# Minibinders against RsfS

The target is ribosomal silencing factor RsfS from a Chloroflexota bacterium.

Target sequence: MERPRRVKSPRKLPRKAEPQGILDFAHLAIDAVESKKGSAIVLLDVRNLSMFTDYFLICSGESERQIKAIAGGVQEALDTGGLRRLGHEGSAESGWVLLDYGDLMVHIFAPEQRDYYDLEELWKEAPRVVTIQ

Starting binder sequence: RIKLRNYVKREFNRLLARLEVEEEEEEEEEEVDVFEIVISSDNKKTIKRAFRRLLKDFAKENKLDLKTVLLQAEQILIEDNYRRILYIVQ

This is the structural model for those sequences.
């Protein structure tokens, strides 16, 4: 055998610790939010409530700069973990950024916009898997 | 303004019909319509994925903000009691 081993393309899977499901990716995203000093982190289980997704991660950033940093941190962490981003909506200037990962939706709010849209009231029946701060 | 509400209801019902999901509907206008829907776990993810795509298409065609469209679609489904449709009877 002249070619004992050639790694063709490991692009589809991480080599270290593979996230086993969407919850593992959610925890990676939470770590990223915390590393950027994001606050009021809530992970909602909407698998039996939402028609569009399985989990909502909701967090706050105090400034446009921090919201941008949080969004960038989450995207970098999830890209490295192997979860493909399906969409990016909104802007830090508007106070509401949505990162769409399919079965996980990441909402990054300025505090005023978070209170105005009040997604947590809409999903008050959803189990809170994680609550930080 | 009500275009999203009509779109959500129409396309959701079409999606259920294509996946052979049975829906029982009682015509009681003063209270919540009671639905029993049998959705396999495989069909559940397929439905969510298809519906996300439909709403993205709607937002694009109407030049609307997708975040708001998604939020309003969830509100519409809750108001029309569609949230209970996701119960899986096994």
């Amino acid at each position: 055998m002249e070619r004992p081993r050639r790694v063709k393309s490991p692009r589809k899977l991480p080599r270290k610790a593979e996230p086993q499901g969407i919850l593992d990716f959610a925890h990676l995203a939470i770590d990223a939010v915390e590393s950027k000093k994001g606050s009021a982190i809530v992970l909602l289980d909407v698998r039996n409530l939402s028609m569009f997704t399985d989990y909502f991660l909701i967090c706050s950033g105090e400034s446009e700069r921090q919201i941008k940093a949080i969004a960038g941190g989450v995207q970098e962490a999830l890209d490295t973990g192997g979860l493909r981003r399906l969409g990016h909506e909104g802007s830090a200037e508007s106070g509401w950024v949505l990162l769409d990962y399919g079965d996980l939706m990441v909402h990054i709010f300025a505090p005023e916009q978070r209170d105005y849209y009040d997604l947590e009231e809409l999903w008050k029946e959803a189990p809170r898997v994680v609550t930080i701060q | 303004r009500i275009k999203l509400r009509n779109y959500v209801k129409r396309e959701f019902n079409r999606l259920l019909a294509r996946l052979e999901v049975e829906e029982e509907e009682e015509e009681e206008e003063e209270e919540v319509d009671v639905f029993e829907i049998v959705i396999s776990s495989d069909n559940k993810k397929t439905i969510k994925r298809a519906f996300r795509r439909l709403l993205k298409d709607f937002a694009k065609e109407n030049k609307l903000d997708l975040k708001t469209v998604l939020l309003q679609a969830e509100q519409i489904l809750i108001e029309d009691n569609y949230r209970r449709i996701l119960y899986i009877v096994q």

Both the complexes and the effects on binding described here were computed from models, and none has been tested at the bench.

## Helix 3 beside the target's Leu122

The first mutant was K3S/I78K. Lys3, in the binder's N-terminal loop, had no steady contact with the target, while Ile78 in helix 3 rested against the target's Leu122. With K3S/I78K applied to the binder, binding was predicted to go up, and the mutant became the incumbent. Ser3 still touched nothing. Lys78 stayed against Leu122, hydrogen-bonded to its backbone and formed a salt bridge with the target's Glu125. That added charge pairing probably helped.

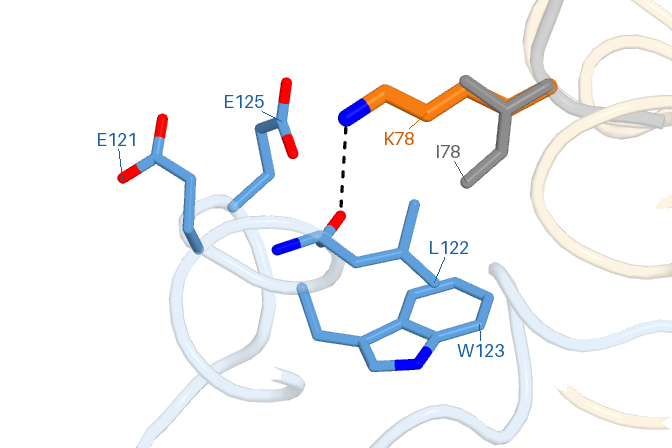
Close-up of I78K, with the old side chain in gray, the new one in orange and the target's Glu121, Leu122, Trp123 and Glu125 in blue. Here and below, any dashes link polar atoms that lie close in one sampled model; a bond that most other predictions lack is treated as absent in the text.

## Helices 2 and 3 across the target's face

The next mutant, F51Y/K56Y/L71A, changed three contact residues. Binder Phe51 lay against the target's Met51, Lys56 formed a salt bridge with Asp100, and Leu71 covered Leu119. Binding-wise, the mutant was predicted to be severely impaired, and the incumbent stayed. The model gave no binding arrangement reliable enough to read new contacts from. Loss of the positive charge facing Asp100 may have contributed, but the three mutations cannot be separated.

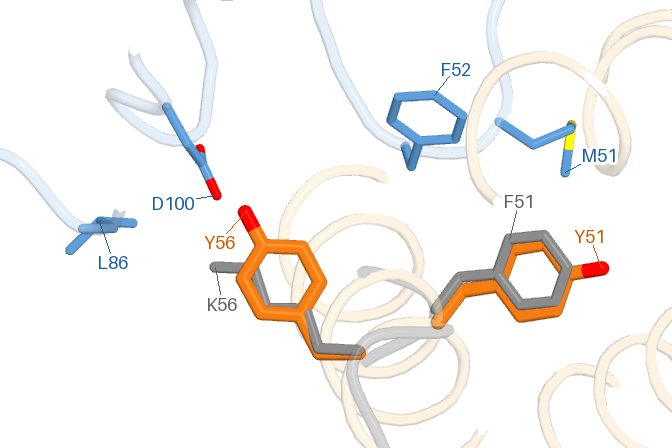
Close-up of K56Y and F51Y, with the mutant laid onto the earlier design's pose and the target's Met51, Phe52, Leu86 and Asp100 drawn.

S41Q/T68E came next. Ser41 in helix 2 had no steady contact, and Thr68 in helix 3 only grazed the target's Trp96. Following S41Q/T68E, the target was expected to be bound about as well as by the incumbent, which was kept. Gln41 remained idle, while Glu68 hydrogen-bonded to the target's Tyr117 and lay against it. The contacts do not show why this brought no net gain.

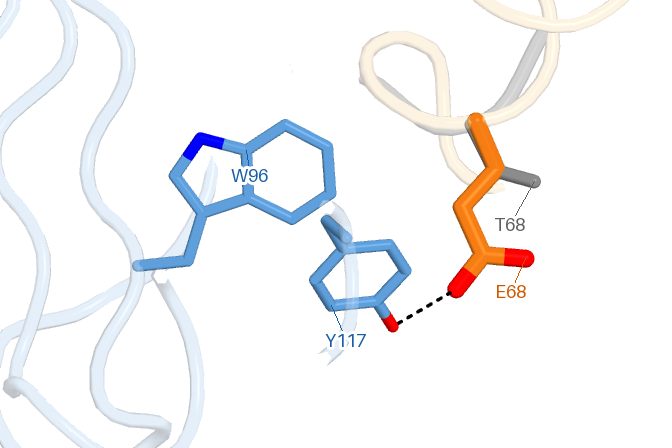
Close-up of T68E, with the target's Trp96 and Tyr117 drawn.

K44G/L71F/L86M altered three helices. Lys44 hydrogen-bonded to the target's Asn48, Leu71 sat on Leu119, and Leu86 in helix 4 sat on Met51. When K44G/L71F/L86M was modeled, the complex with the target was strongly destabilized, so the incumbent remained. Again there was no trustworthy pose. Glycine has no side chain to replace the lysine's hydrogen bond, which may be part of the cost, though the larger Phe71 or Met86 could equally be to blame.

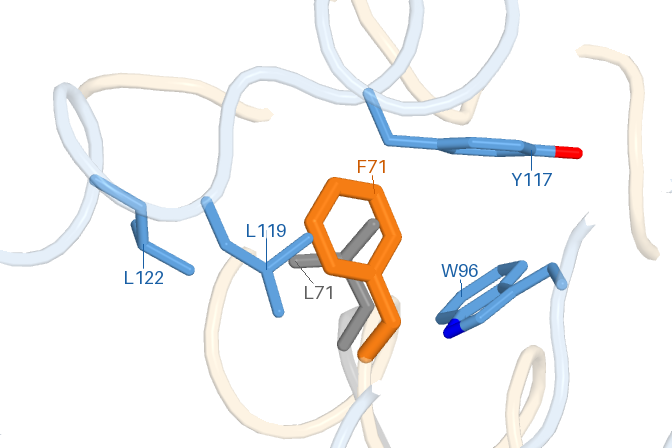
Close-up of L71F, with the target's Trp96, Tyr117, Leu119 and Leu122 drawn.

## The lysines of helix 2 and the target's loop 46–54

K48R/L86E followed. Lys48 hydrogen-bonded to the backbone of the target's Arg47, Ser50 and Thr53, lay on Met51, Phe52 and Thr53, and formed a salt bridge with Asp54; Leu86 touched Met51. With K48R/L86E applied, binding was predicted to stay about flat, and the incumbent was retained. Arg48 paired with both Asp54 and Asp103 and bonded to the backbone of Met51, Phe52 and Thr53, while Glu86 lost its contact. Arginine's retained positive charge probably explains why the site held.

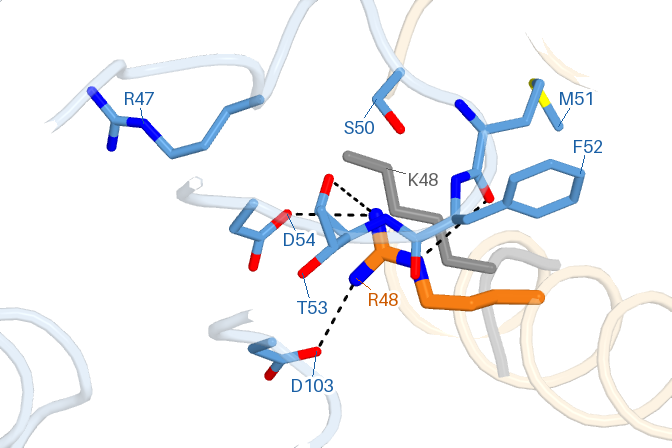
Close-up of K48R, with the target's Arg47, Ser50, Met51, Phe52, Thr53, Asp54 and Asp103 drawn.

K45Y/K48E changed two neighboring lysines. Lys45 formed salt bridges with the target's Asp54 and Asp103, and Lys48 had the contacts just described. Binding-wise, this mutant was predicted to be severely impaired, and it was not carried forward. No dependable pose emerged. Removing two positive charges and adding a negative one beside these aspartates is a plausible cause, without showing which mutation mattered more.

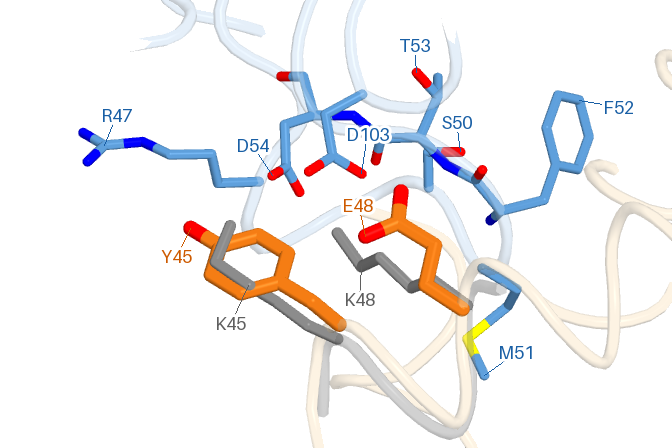
Close-up of K48E and K45Y, with the mutant laid onto the earlier design's pose and the target's Arg47, Ser50, Met51, Phe52, Thr53, Asp54 and Asp103 drawn.

## Positions 52 and 74, with helix 4 alongside

R52N/E74Y joined helices 2 and 3. Binder Arg52 hydrogen-bonded to the backbone of the target's Phe52 and Gly102, lay against both, and formed a salt bridge with Asp103. Glu74 hydrogen-bonded to Ser50 and to the backbone of Met51, and touched Ser50, Phe52 and Trp123. Following R52N/E74Y, the target was expected to be bound far worse than by the incumbent, which stayed. No pose was clear enough to interpret. Asparagine cannot supply arginine's charge, a likely but unisolated factor.

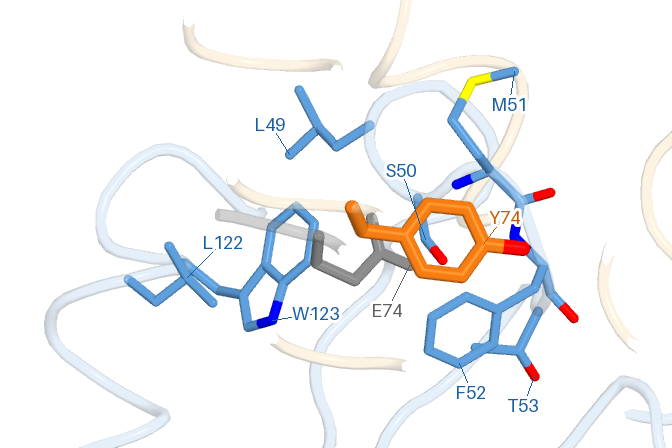
Close-up of E74Y, with the mutant laid onto the earlier design's pose and the target's Leu49, Ser50, Met51, Phe52, Thr53, Leu122 and Trp123 drawn.

R83M/L86K lay in helix 4. Arg83 had no steady contact in the incumbent, and Leu86 rested on the target's Met51. When R83M/L86K was modeled, the complex was destabilized, and the incumbent held. Neither new side chain made a steady contact. Elsewhere, Lys48 lost its bond to the backbone of Ser50 and Arg52 its salt bridge with Asp103. Those losses fit the result, but why they followed is unclear.

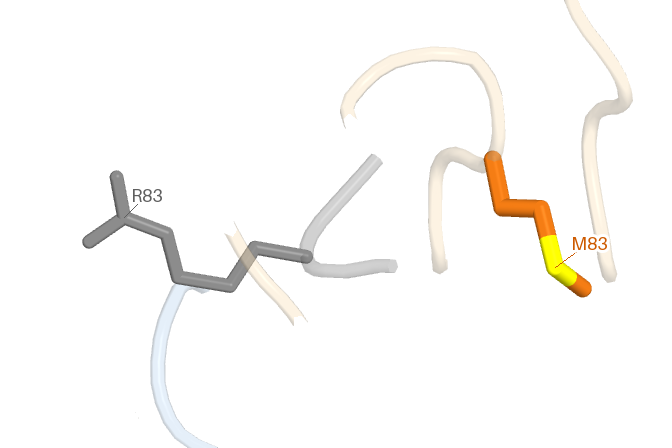
Close-up of R83M, with the old binder laid onto the new pose and no target residue close enough to be drawn.

E74L/L77Y changed two helix 3 residues. Glu74 had the polar and packing contacts described above, and Leu77 sat on the target's Met51. With E74L/L77Y applied, binding was predicted to drop sharply, leaving the incumbent in place. The pose was too uncertain to yield contacts. Leucine cannot replace glutamate's hydrogen bonds, but the bulkier, more polar Tyr77 may also have hurt.

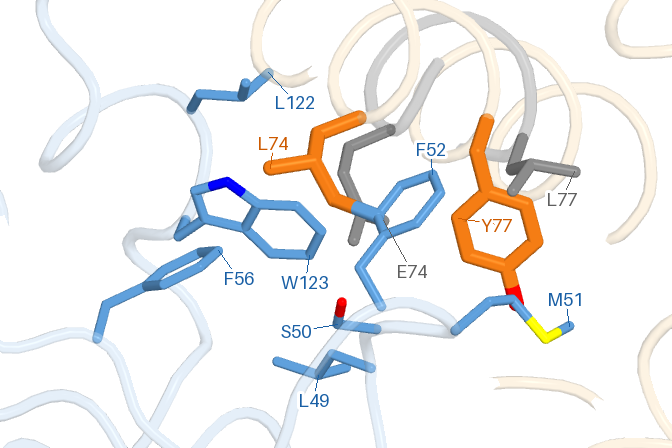
Close-up of E74L and L77Y, with the target's Leu49, Ser50, Met51, Phe52, Phe56, Leu122 and Trp123 drawn.

S41Q/R52K/T68E returned to two earlier mutations and added one at Arg52, whose backbone hydrogen bonds and Asp103 salt bridge are described above. Ser41 was idle and Thr68 grazed Trp96. Binding-wise, the mutant was predicted to be improved, and it became the incumbent. Lys52 kept the hydrogen bonds to the backbone of the target's Phe52 and Gly102, but paired with Asp100 instead of Asp103. Glu68 again met Tyr117. Since S41Q/T68E alone had been neutral, R52K is the likely source of the gain, perhaps through this new charge pairing.

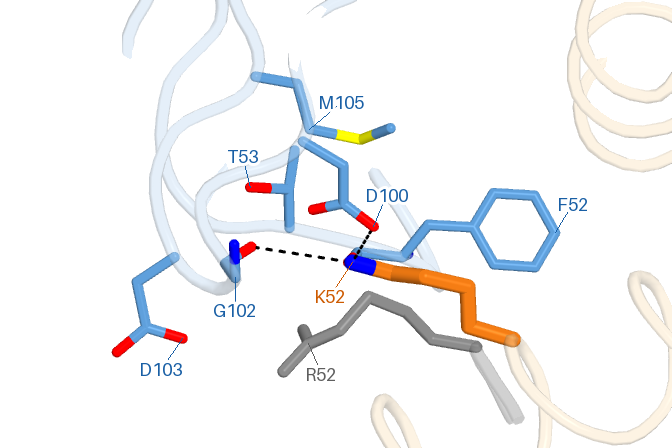
Close-up of R52K, with the target's Phe52, Thr53, Asp100, Gly102, Asp103 and Met105 drawn.

## Helix 4's outer side, and positions 52 and 67

E23P/R84D changed a loop residue and a helix 4 residue, neither in steady contact with the target. Following E23P/R84D, the target was expected to be bound about as well as by the incumbent, which was kept. Pro23 and Asp84 also made no steady contact, consistent with positions outside the interface. Nearby, Arg83 gained a hydrogen bond to the backbone of Leu49.

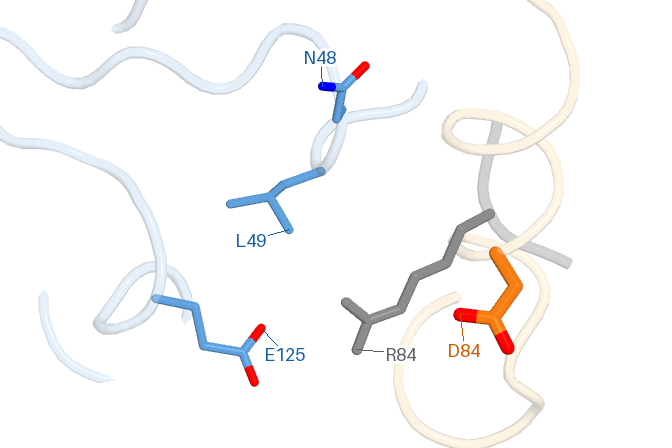
Close-up of R84D, with the target's Asn48, Leu49 and Glu125 drawn.

K52E/R84Q reversed the charge at position 52, where Lys52 paired with the target's Asp100 and hydrogen-bonded to the backbone of Phe52 and Gly102. Arg84 was idle. When K52E/R84Q was modeled, the complex was strongly destabilized, and the incumbent stayed. No reliable pose resulted. Repulsion between Glu52 and Asp100 is the likeliest reason, especially as position 84 had just tolerated aspartate.

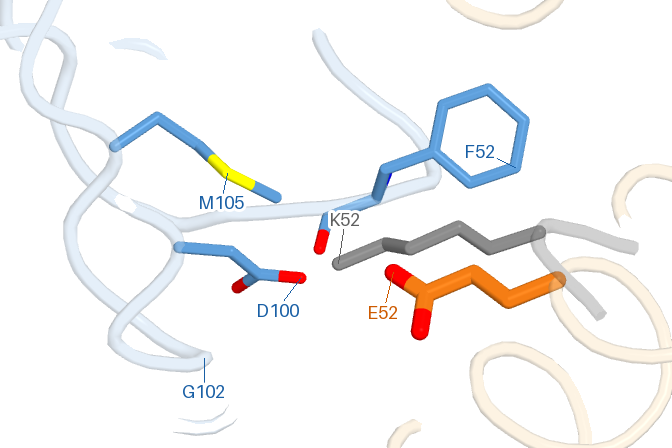
Close-up of K52E, with the target's Phe52, Asp100, Gly102 and Met105 drawn.

K67P/R84D placed a proline near the start of helix 3. Lys67 lay over the target's Glu89, Gly90, Trp96 and Leu98; Arg84 was idle. With K67P/R84D applied, binding was predicted to stay about flat, and the incumbent was retained. Pro67 still covered Glu89, Trp96 and Leu98, and Asp84 touched nothing. Proline is often accommodated in a helix's first turn, which may be why it was tolerated.

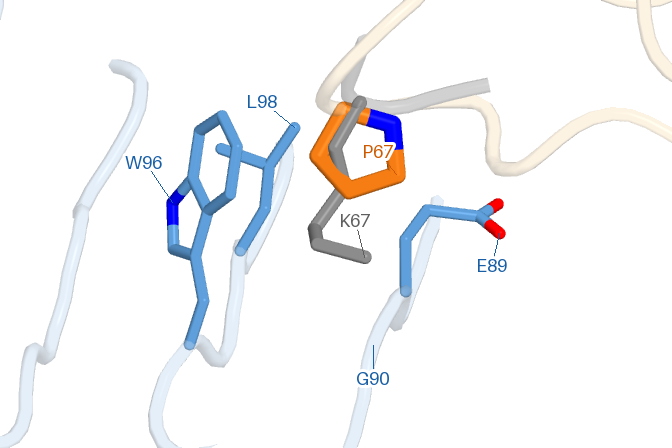
Close-up of K67P, with the target's Glu89, Gly90, Trp96 and Leu98 drawn.

## Polar and nonpolar contacts around Met51 and Phe52

K44Q/E74Q neutralized two charged residues. Lys44 hydrogen-bonded to the target's Asn48 and to the backbone of Arg47; Glu74 held Ser50, the backbone of Met51, and the surfaces of Phe52 and Trp123. Binding-wise, this mutant was predicted to be impaired, and the incumbent remained. Gln44 only skimmed Arg47 and Asn48. Gln74 bonded to the backbone of Leu49 and Met51 but lost Ser50. The weaker polar contacts probably account for the drop, with the shares unknown.

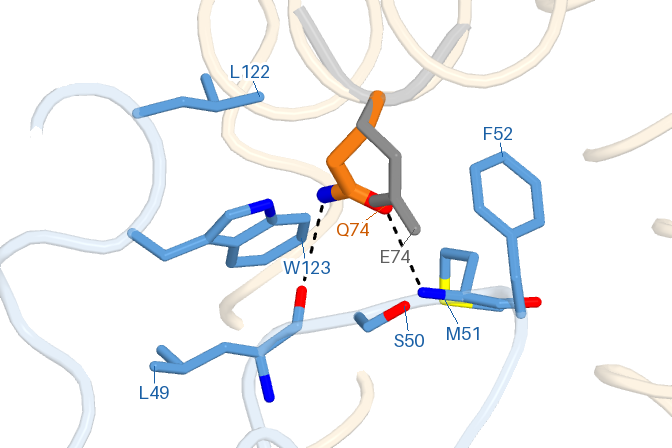
Close-up of E74Q, with the target's Leu49, Ser50, Met51, Phe52, Leu122 and Trp123 drawn.

F12L/K52M/L70I came next. Phe12 in helix 1 lay on the target's Met51, Lys52 had its salt bridge and hydrogen bonds, and Leu70 lay on Phe52. Following F12L/K52M/L70I, the target was expected to be bound far worse than by the incumbent, which stayed. Leu12 kept Met51, but Met52 and Ile70 made only marginal contacts. Methionine cannot pair with Asp100, a probable cost, though the other mutations may have added to it.

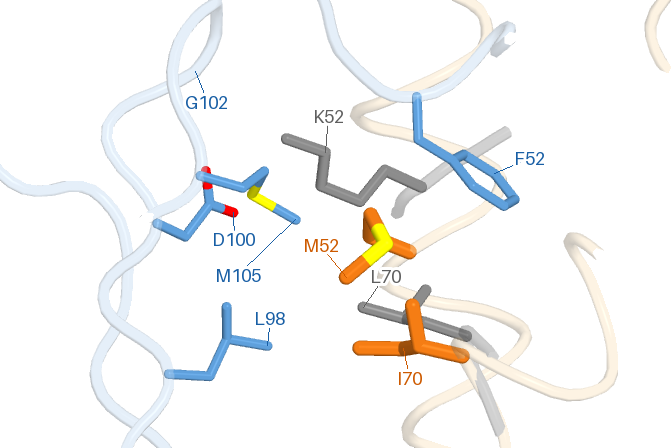
Close-up of K52M and L70I, with the target's Phe52, Leu98, Asp100, Gly102 and Met105 drawn.

K48E/L55I revisited Lys48, with its backbone hydrogen bonds and Asp54 salt bridge, and changed Leu55, which lay on the target's Phe52. When K48E/L55I was modeled, the complex was essentially unaffected, and the incumbent was kept. Glu48 touched Met51 but sat near the like-charged Asp54; Ile55 still covered Phe52. The contacts do not explain how the lost salt bridge was offset.

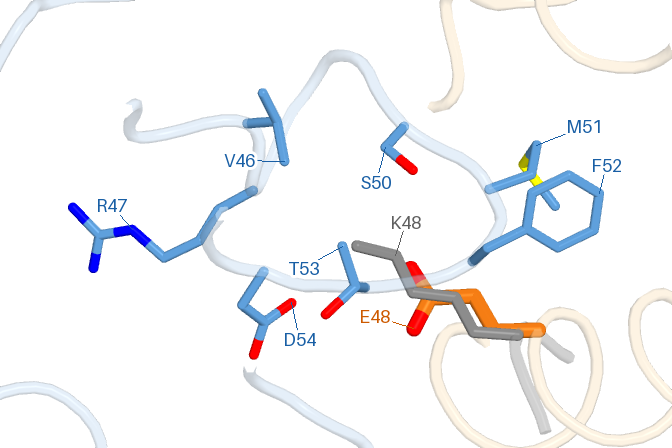
Close-up of K48E, with the target's Val46, Arg47, Ser50, Met51, Phe52, Thr53 and Asp54 drawn.

## Position 67, then the nonpolar side of helix 2

K67L/R84D again replaced Lys67, which covered Glu89, Gly90, Trp96 and Leu98, along with the idle Arg84. With K67L/R84D applied, binding was predicted to fall sharply, and the incumbent stayed. Leu67 touched only Trp96, and Gln75 lost Leu122. K67P/R84D had been neutral, so leucine itself is the likely problem, perhaps because it covered less of this surface than proline did.

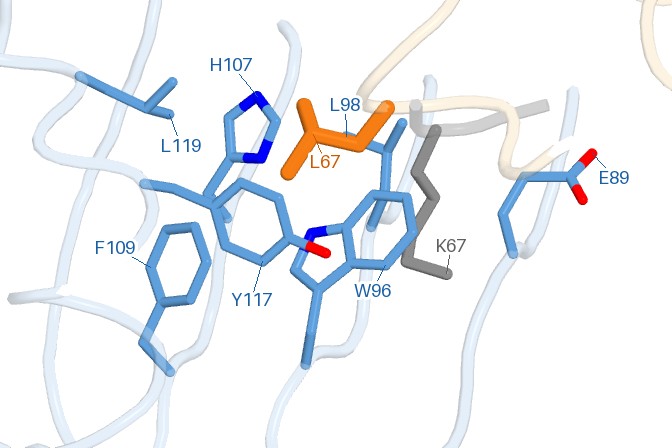
Close-up of K67L, with the target's Glu89, Trp96, Leu98, His107, Phe109, Tyr117 and Leu119 drawn.

F51M/L55M changed two nonpolar residues of helix 2. Binder Phe51 lay on the target's Met51 and Phe52, and Leu55 on Phe52. Binding-wise, the mutant was predicted to be improved, and it became the incumbent. Both methionines touched the same target residues as before, so the contacts do not explain the gain. Methionine's flexibility may have allowed a better fit.

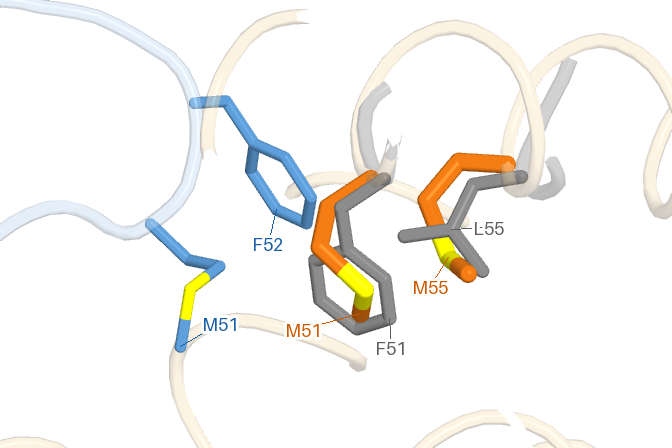
Close-up of F51M and L55M, with the target's Met51 and Phe52 drawn.

## The best design

This last mutant was the overall best, predicted to bind far better than the starting design. It carried K3S/S41Q/F51M/R52K/L55M/T68E/I78K.

Best binder sequence: RISLRNYVKREFNRLLARLEVEEEEEEEEEEVDVFEIVISQDNKKTIKRAMKRLMKDFAKENKLDLKEVLLQAEQILKEDNYRRILYIVQ

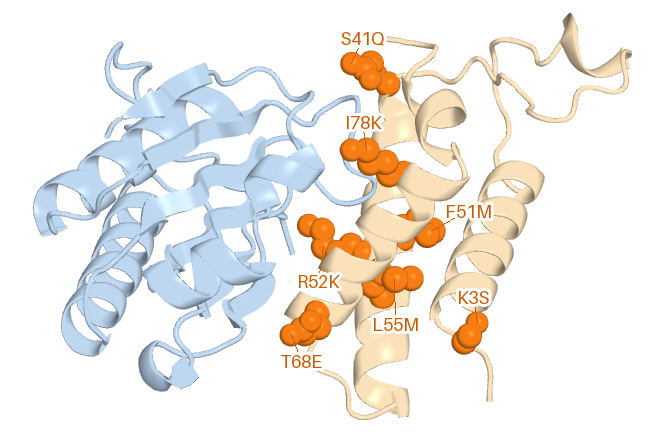
The whole final complex, with the target in pale blue, the binder in pale orange and the side chains that differ from the start as orange spheres.

## What RsfS wants from a binder

The predictions favor a positively charged helix 2 facing the target's Asp54, Asp100 and Asp103. Position 52 is the clearest case: lysine looked better than arginine, while asparagine, glutamate and methionine all appeared in much weaker mutants. Lysine also seems best kept at 45 and 56, though neither was tested alone. Position 48 is more forgiving, since arginine and even glutamate appeared in neutral mutants. Lys44 is worth keeping, with less certainty.

Between these charges, positions 51 and 55 want nonpolar side chains against the target's Met51 and Phe52, with the methionine pair favored. In helix 3, Glu74 deserves protection: tyrosine, leucine and glutamine there all accompanied losses, though always with a second mutation. Leu71 and Leu77 are also safer unchanged. Position 67 accepted lysine or proline but apparently not leucine, and lysine suits position 78 near Leu122 and Glu125. Glu68 gains contact with Tyr117 but showed no clear benefit.

Leu86 remains ambiguous, because its replacements gave mixed results in different company. Position 84 appears free to vary. Above all, the predictions advise against placing negative charge at position 52 or giving up several polar contacts at once.